Binding a mixed polar and nonpolar surface on a MarR family regulator

How does a small protein grip a surface where oily side chains sit among charges of both signs? Burying nonpolar groups is generally favorable, but a charge stripped of water needs a partner. Our target, a MarR family transcriptional regulator from Alphaproteobacteria, poses this problem along a helix and a nearby loop. All structures and binding effects described here are computed, not measured.

The target sequence: MSKAKPAVATGEILEDPAFEVANRVFFRLYQCSNLMHKNGTRFMADYGSTTQQWAVLGALARPRVRTQGMSVKDLIEFLLLSRQNLTAVLDRLEARGWVERVKDPEDGRSRLIRLTAKGEKTWAQMLNTIRAFYEAALDGFSLEDQILLYRLLDRMKDKLSTV

The starting minibinder, 90 residues long: SQLDKDIKELLGLIYENLEVESPIINLAYSVLEFVKSGNDPSKLEAFLKSAQKSIKKIRKKIAPEDAQEIVDLAVEILKKHGFDAEAYLN

Co-folded model of the target and the binder:
Amino acid sequence: MSKAKPAVATGEILEDPAFEVANRVFFRLYQCSNLMHKNGTRFMADYGSTTQQWAVLGALARPRVRTQGMSVKDLIEFLLLSRQNLTAVLDRLEARGWVERVKDPEDGRSRLIRLTAKGEKTWAQMLNTIRAFYEAALDGFSLEDQILLYRLLDRMKDKLSTV
Amino acid sequence: SQLDKDIKELLGLIYENLEVESPIINLAYSVLEFVKSGNDPSKLEAFLKSAQKSIKKIRKKIAPEDAQEIVDLAVEILKKHGFDAEAYLN
């Protein structure tokens, strides 16, 4: 007397759906990051700027830090870049005259990075191109979709920070 | 839509208040969701709990005048869209 084979034993292998979804989520994140850097840099071609240079300029352009600047430690923590990568980007920005290193008035042994006047002007001009890139990349997304994506990425960033 | 523009203004306060980025996102989403529901009374308790939680986190982390600017804008948006939130969120 034979038994019917269970679906798993007859060559049907059920994958772990949670793992498969997670794997595809992280693969899309990888692809989106690569495309953002590739196409974002293409949008910045007239400035000869990379998306990492763009990110550093944006961090330094924030009103609360624009005047005094930011330390390298604070930039690493804000941008979540390696120290080696950030230093290379800062060297290039400094060579272009877009950022400068200044003495921290509250700690003479440390230096702060801030935008020069040329850097501020360049950043203001780049904002129109950045807006165009965001509009193209997010075309067809409702505001609700964009806020939901922002919330989910913010939560993922927090979780990834503690792994 | 006018709601979209109003929510973008609320999110715009993140630039000056990065310490409370997450609760501003959550507050903006809660306001958007509640107003899109048509200020549905069956969703009111959940909305108020979420908004009050976000506001509590904001008041804890930044200067009172900066926190009040964020709260005032949220209340103004809700009032513009038919819900007087003053007594609940202040």

The target helix presents nonpolar L143, I147 and L148, aromatic Y150, and charged E144, R151 and D154. The target loop presents R62, P63 and R64. The binder meets them mainly with its first two helices and the loop between. Each candidate is made from the best design so far, the incumbent, and its swaps carry forward only if it ranks higher.

We begin with E19F, in the binder's loop, where the glutamate forms a salt bridge with target R64. This swap is predicted to leave binding about as it is. The phenylalanine lies against target W54, A55, G58, F78 and W123, but the binder shifts and its first helix loses several original contacts. Gains and losses may cancel, and the starting design stays.

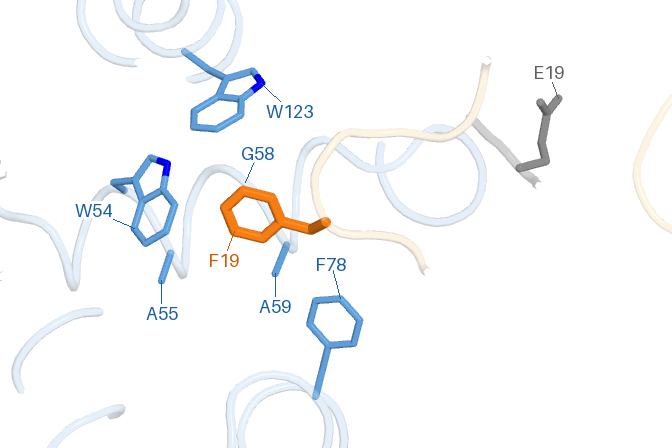
E19F, with the old binder laid onto the new pose, shows the old side chain in gray, the new in orange, and target W54, A55, G58, A59, F78 and W123 in blue. Only one of the repeated predictions is pictured each time, with dashes for its possible hydrogen bonds; only those that persist from model to model count as bonds in the text.

K36W replaces a second-helix lysine that rests against target E144 and pairs with its charge. The computed effect on binding, judged against the incumbent, is a reduction. No reliable bound arrangement emerges, but losing the salt bridge is a plausible cause.

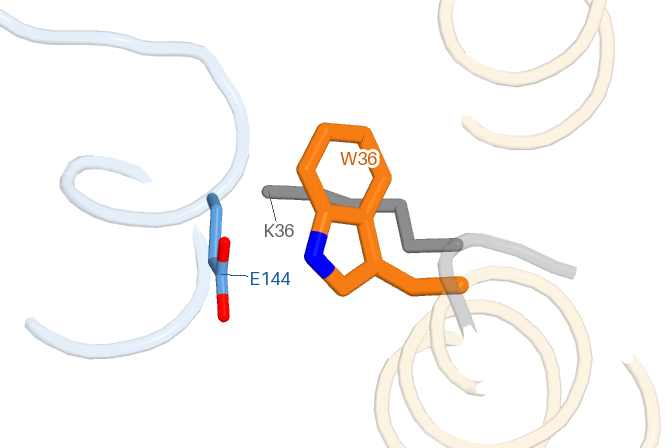
K36W is shown with target E144.

On the same helix, I25E changes an isoleucine nestled against target Y150, R151 and D154. This candidate is predicted to be a far weaker binder, and it cannot be placed with confidence. Glutamate probably sacrifices nonpolar packing while bringing a negative charge close to D154.

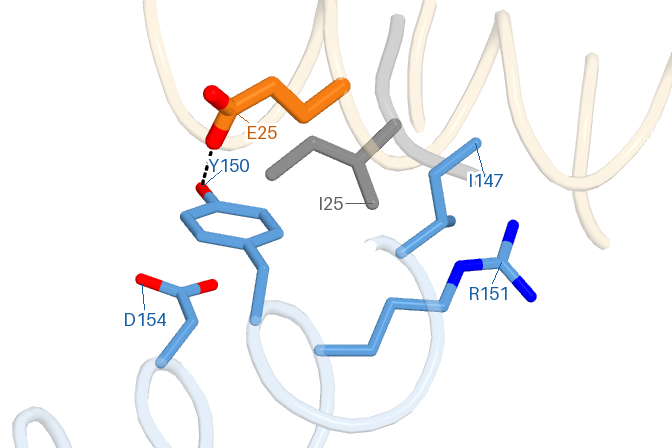
I25E is shown with target I147, Y150, R151 and D154.

L11Y+D66Q alters a first-helix leucine touching target I147 and a fourth-helix aspartate paired with target R64. Predicted binding goes down. The new contacts are uncertain, and either crowding by tyrosine or the missing charge could be responsible.

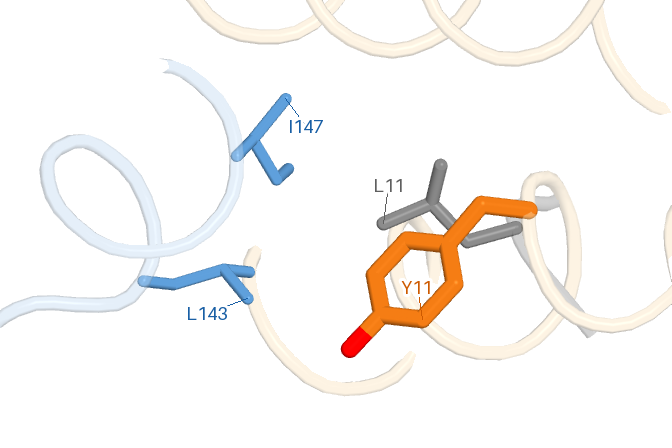
L11Y is shown with target L143 and I147.

E21W replaces a second-helix glutamate that leans on and hydrogen bonds to target Y150, close to the like charge of target D154. The swap weakens modelled binding and leaves the pose unsettled. Any relief of repulsion seems outweighed by the lost hydrogen bond or the ring's bulk.

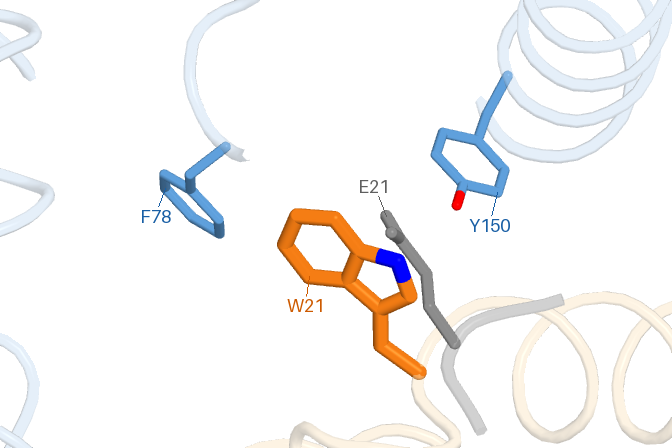
E21W is shown with target F78 and Y150.

In the binder's loop, L18N changes a leucine lying against target R62 and F78. The predicted effect is roughly neutral, so leucine stays. Asparagine touches R62 and hydrogen bonds to it, perhaps just repaying the packing lost at F78 and along the target helix.

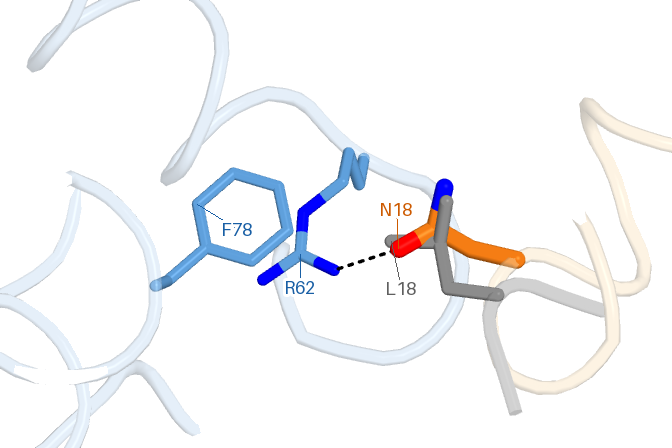
L18N is shown with target R62 and F78.

K8L+Y29W changes a first-helix lysine touching target L143 and a second-helix tyrosine lying across target I147, L148 and R151. This candidate is a stronger predicted binder and becomes the incumbent. Binder L8 keeps the L143 contact, though binder I7 loses it, and W29 covers the tyrosine's partners while also reaching target E144. Leucine plausibly suits its oily neighbor, and the larger ring may bury more surface, but we cannot divide the credit.

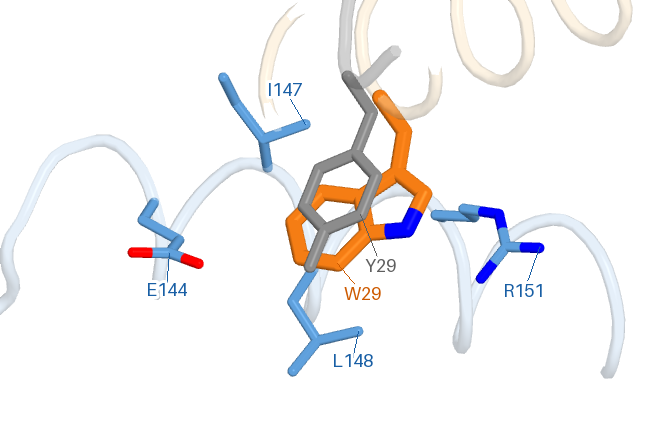
Y29W is shown with target E144, I147, L148 and R151.

L8R+E16D replaces that leucine beside target L143, together with a first-helix glutamate that has a backbone hydrogen bond to target R64. Computed binding falls. Arginine still touches L143, and binder I7 regains that contact, but the aspartate only grazes target P63. Charge beside a nonpolar residue, shorter reach at position 16, or both may be to blame.

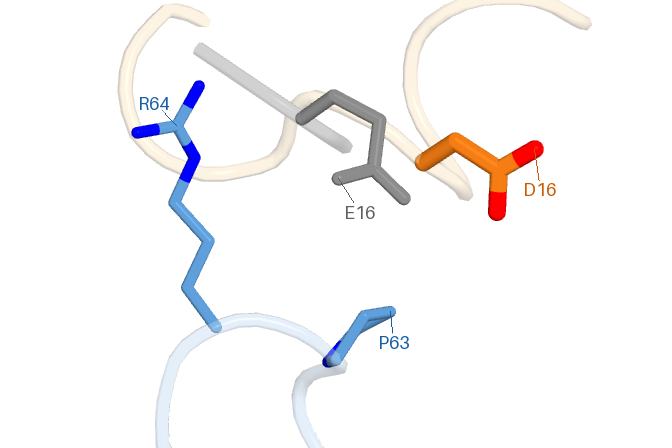
E16D is shown with target P63 and R64.

I25R returns to the isoleucine seated against target Y150, R151 and D154. The swap is predicted to weaken binding greatly, with no dependable pose. Since both signs of charge fare badly, this position probably needs compact nonpolar packing.

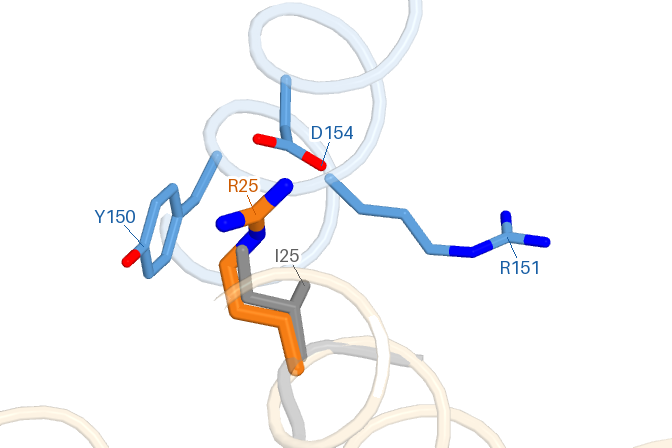
I25R, laid onto the earlier design's pose, is shown with target Y150, R151 and D154.

E33Q changes a second-helix glutamate that has no consistent contact with the target. The computed effect is an improvement, and the swap joins the incumbent. Glutamine hydrogen bonds to target E144, and binder I7 again touches target L143. The likely lesson is that an amide can donate a hydrogen bond to a carboxylate that would repel glutamate.

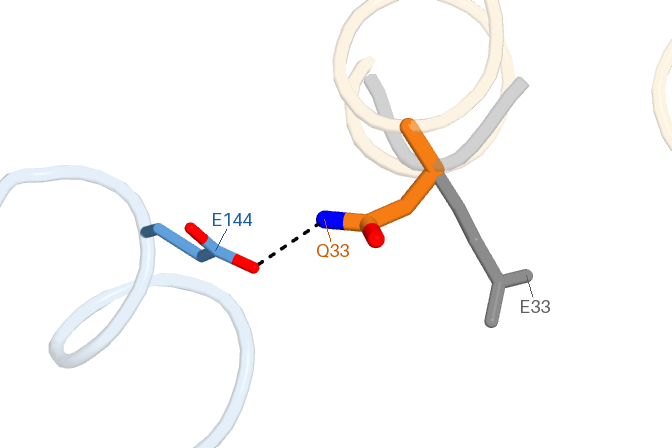
E33Q is shown with target E144.

D4I+S22P alters a first-helix aspartate touching target L143 and a second-helix serine hydrogen bonded to target D154. This candidate is expected to be a far weaker binder. Isoleucine keeps the L143 contact, while proline merely brushes target Y150 and D154. Proline cannot donate the hydrogen bond and may distort the helix, making it the natural suspect, although its effect is not isolated.

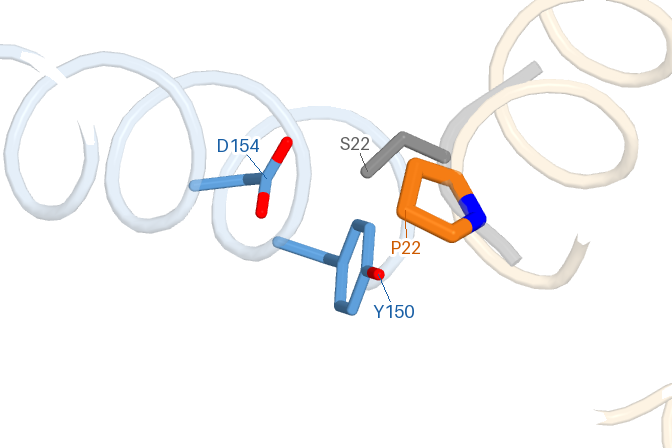
S22P is shown with target Y150 and D154.

S22Y changes only that serine, the partner of target D154. Predicted binding drops. Tyrosine still hydrogen bonds to D154 and lies against both it and target Y150, while the backbone bond between binder E16 and target R64 disappears. These contacts do not clearly explain the result, though the large ring may disturb how the binder sits.

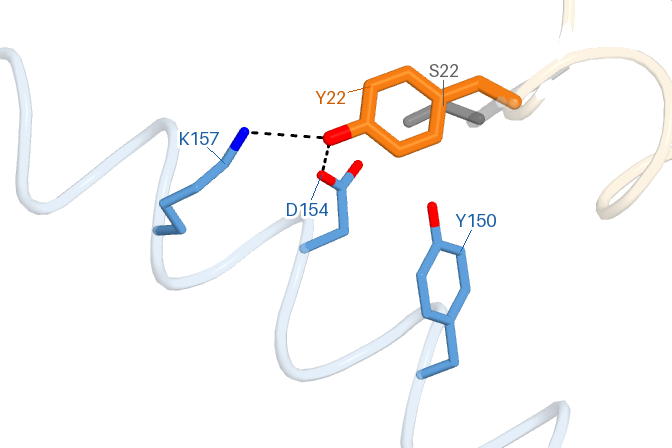
S22Y is shown with target Y150, D154 and K157.

E16Y replaces the glutamate that, in the incumbent, touches target P63 and makes the backbone bond to target R64. The swap leaves modelled binding about the same and is not kept. Tyrosine retains the P63 contact without the hydrogen bond, suggesting that this bond matters little.

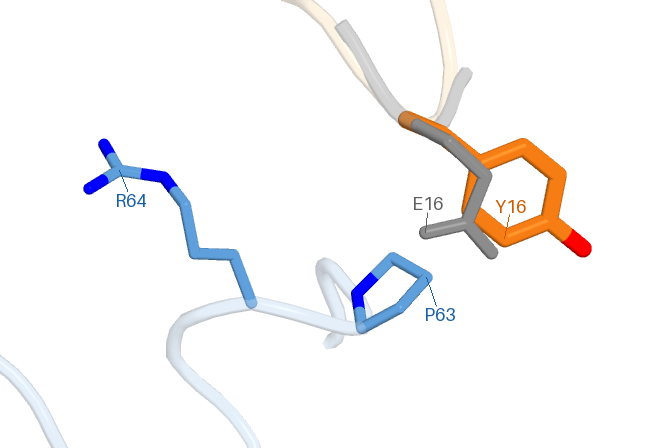
E16Y is shown with target P63 and R64.

I25D+W29Q changes the isoleucine against target Y150 and R151 and the tryptophan spanning target E144, I147, L148 and R151. The predicted effect is a large reduction, and the binder has no trustworthy placement. Two polar replacements probably strip away central packing. This agrees with the other charged swaps at position 25, but does not reveal the separate cost of W29Q.

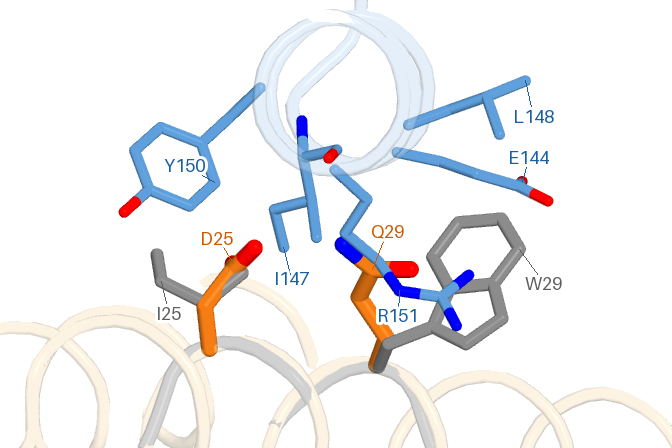
I25D+W29Q, laid onto the earlier design's pose, is shown with target E144, I147, L148, Y150 and R151.

L18D revisits the binder's loop leucine, which now rests against target R62 alone. This candidate is a far stronger predicted binder and becomes the incumbent. Aspartate forms salt bridges with both target R62 and R64, while binder E16 loses its backbone bond to R64. Because similarly sized asparagine makes little difference in the starting design, the negative charge is the likely source of the gain.

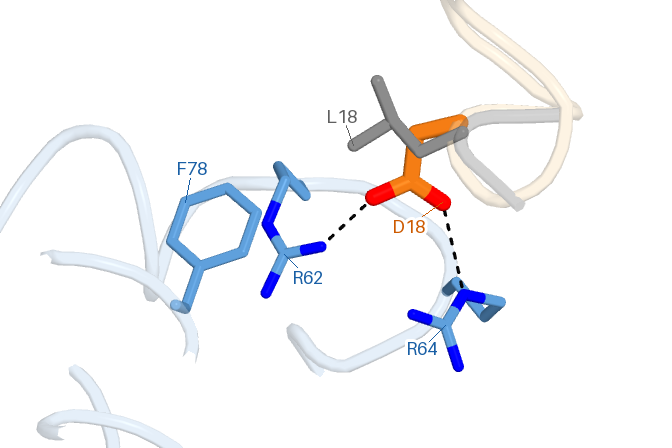
L18D is shown with target R62, R64 and F78.

The best design overall carries K8L+L18D+Y29W+E33Q. Its interface is confidently modelled, and its predicted binding is far better than that of the start.

Its sequence: SQLDKDILELLGLIYENDEVESPIINLAWSVLQFVKSGNDPSKLEAFLKSAQKSIKKIRKKIAPEDAQEIVDLAVEILKKHGFDAEAYLN

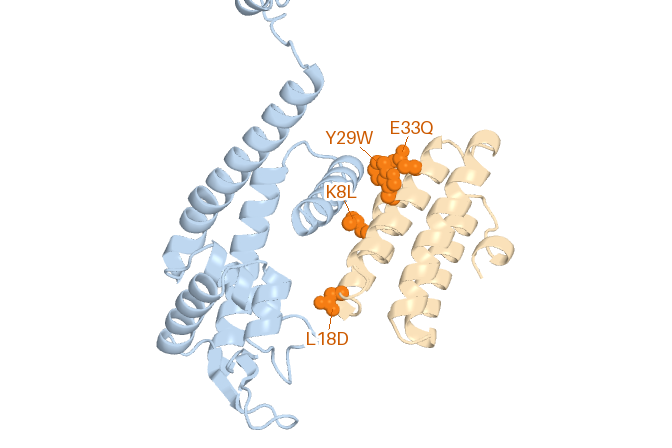
The whole final complex shows the target in pale blue, the binder in pale orange, and the side chains that differ from the start as orange spheres.

What, then, does this target want? The predictions favor a nonpolar center, with binder I25 against target Y150 and R151 and a large aromatic at binder position 29 across target I147 and L148. Alongside, binder I7, L8 and L11 cover target L143 and I147, though the gain from L8 and W29 is seen only for the pair.

Around that center, they favor matched polar groups: an aspartate at binder position 18 for target R62 and R64, an amide at 33 and a lysine at 36 for target E144, a glutamate at 21 for target Y150, and a small hydrogen bond donor at 22 for target D154. Binder positions 16 and 19 accept the aromatics tried without clear benefit. The predictions argue against charge at binder position 25, bulky rings at 21, 22 or 36, and probably proline at 22.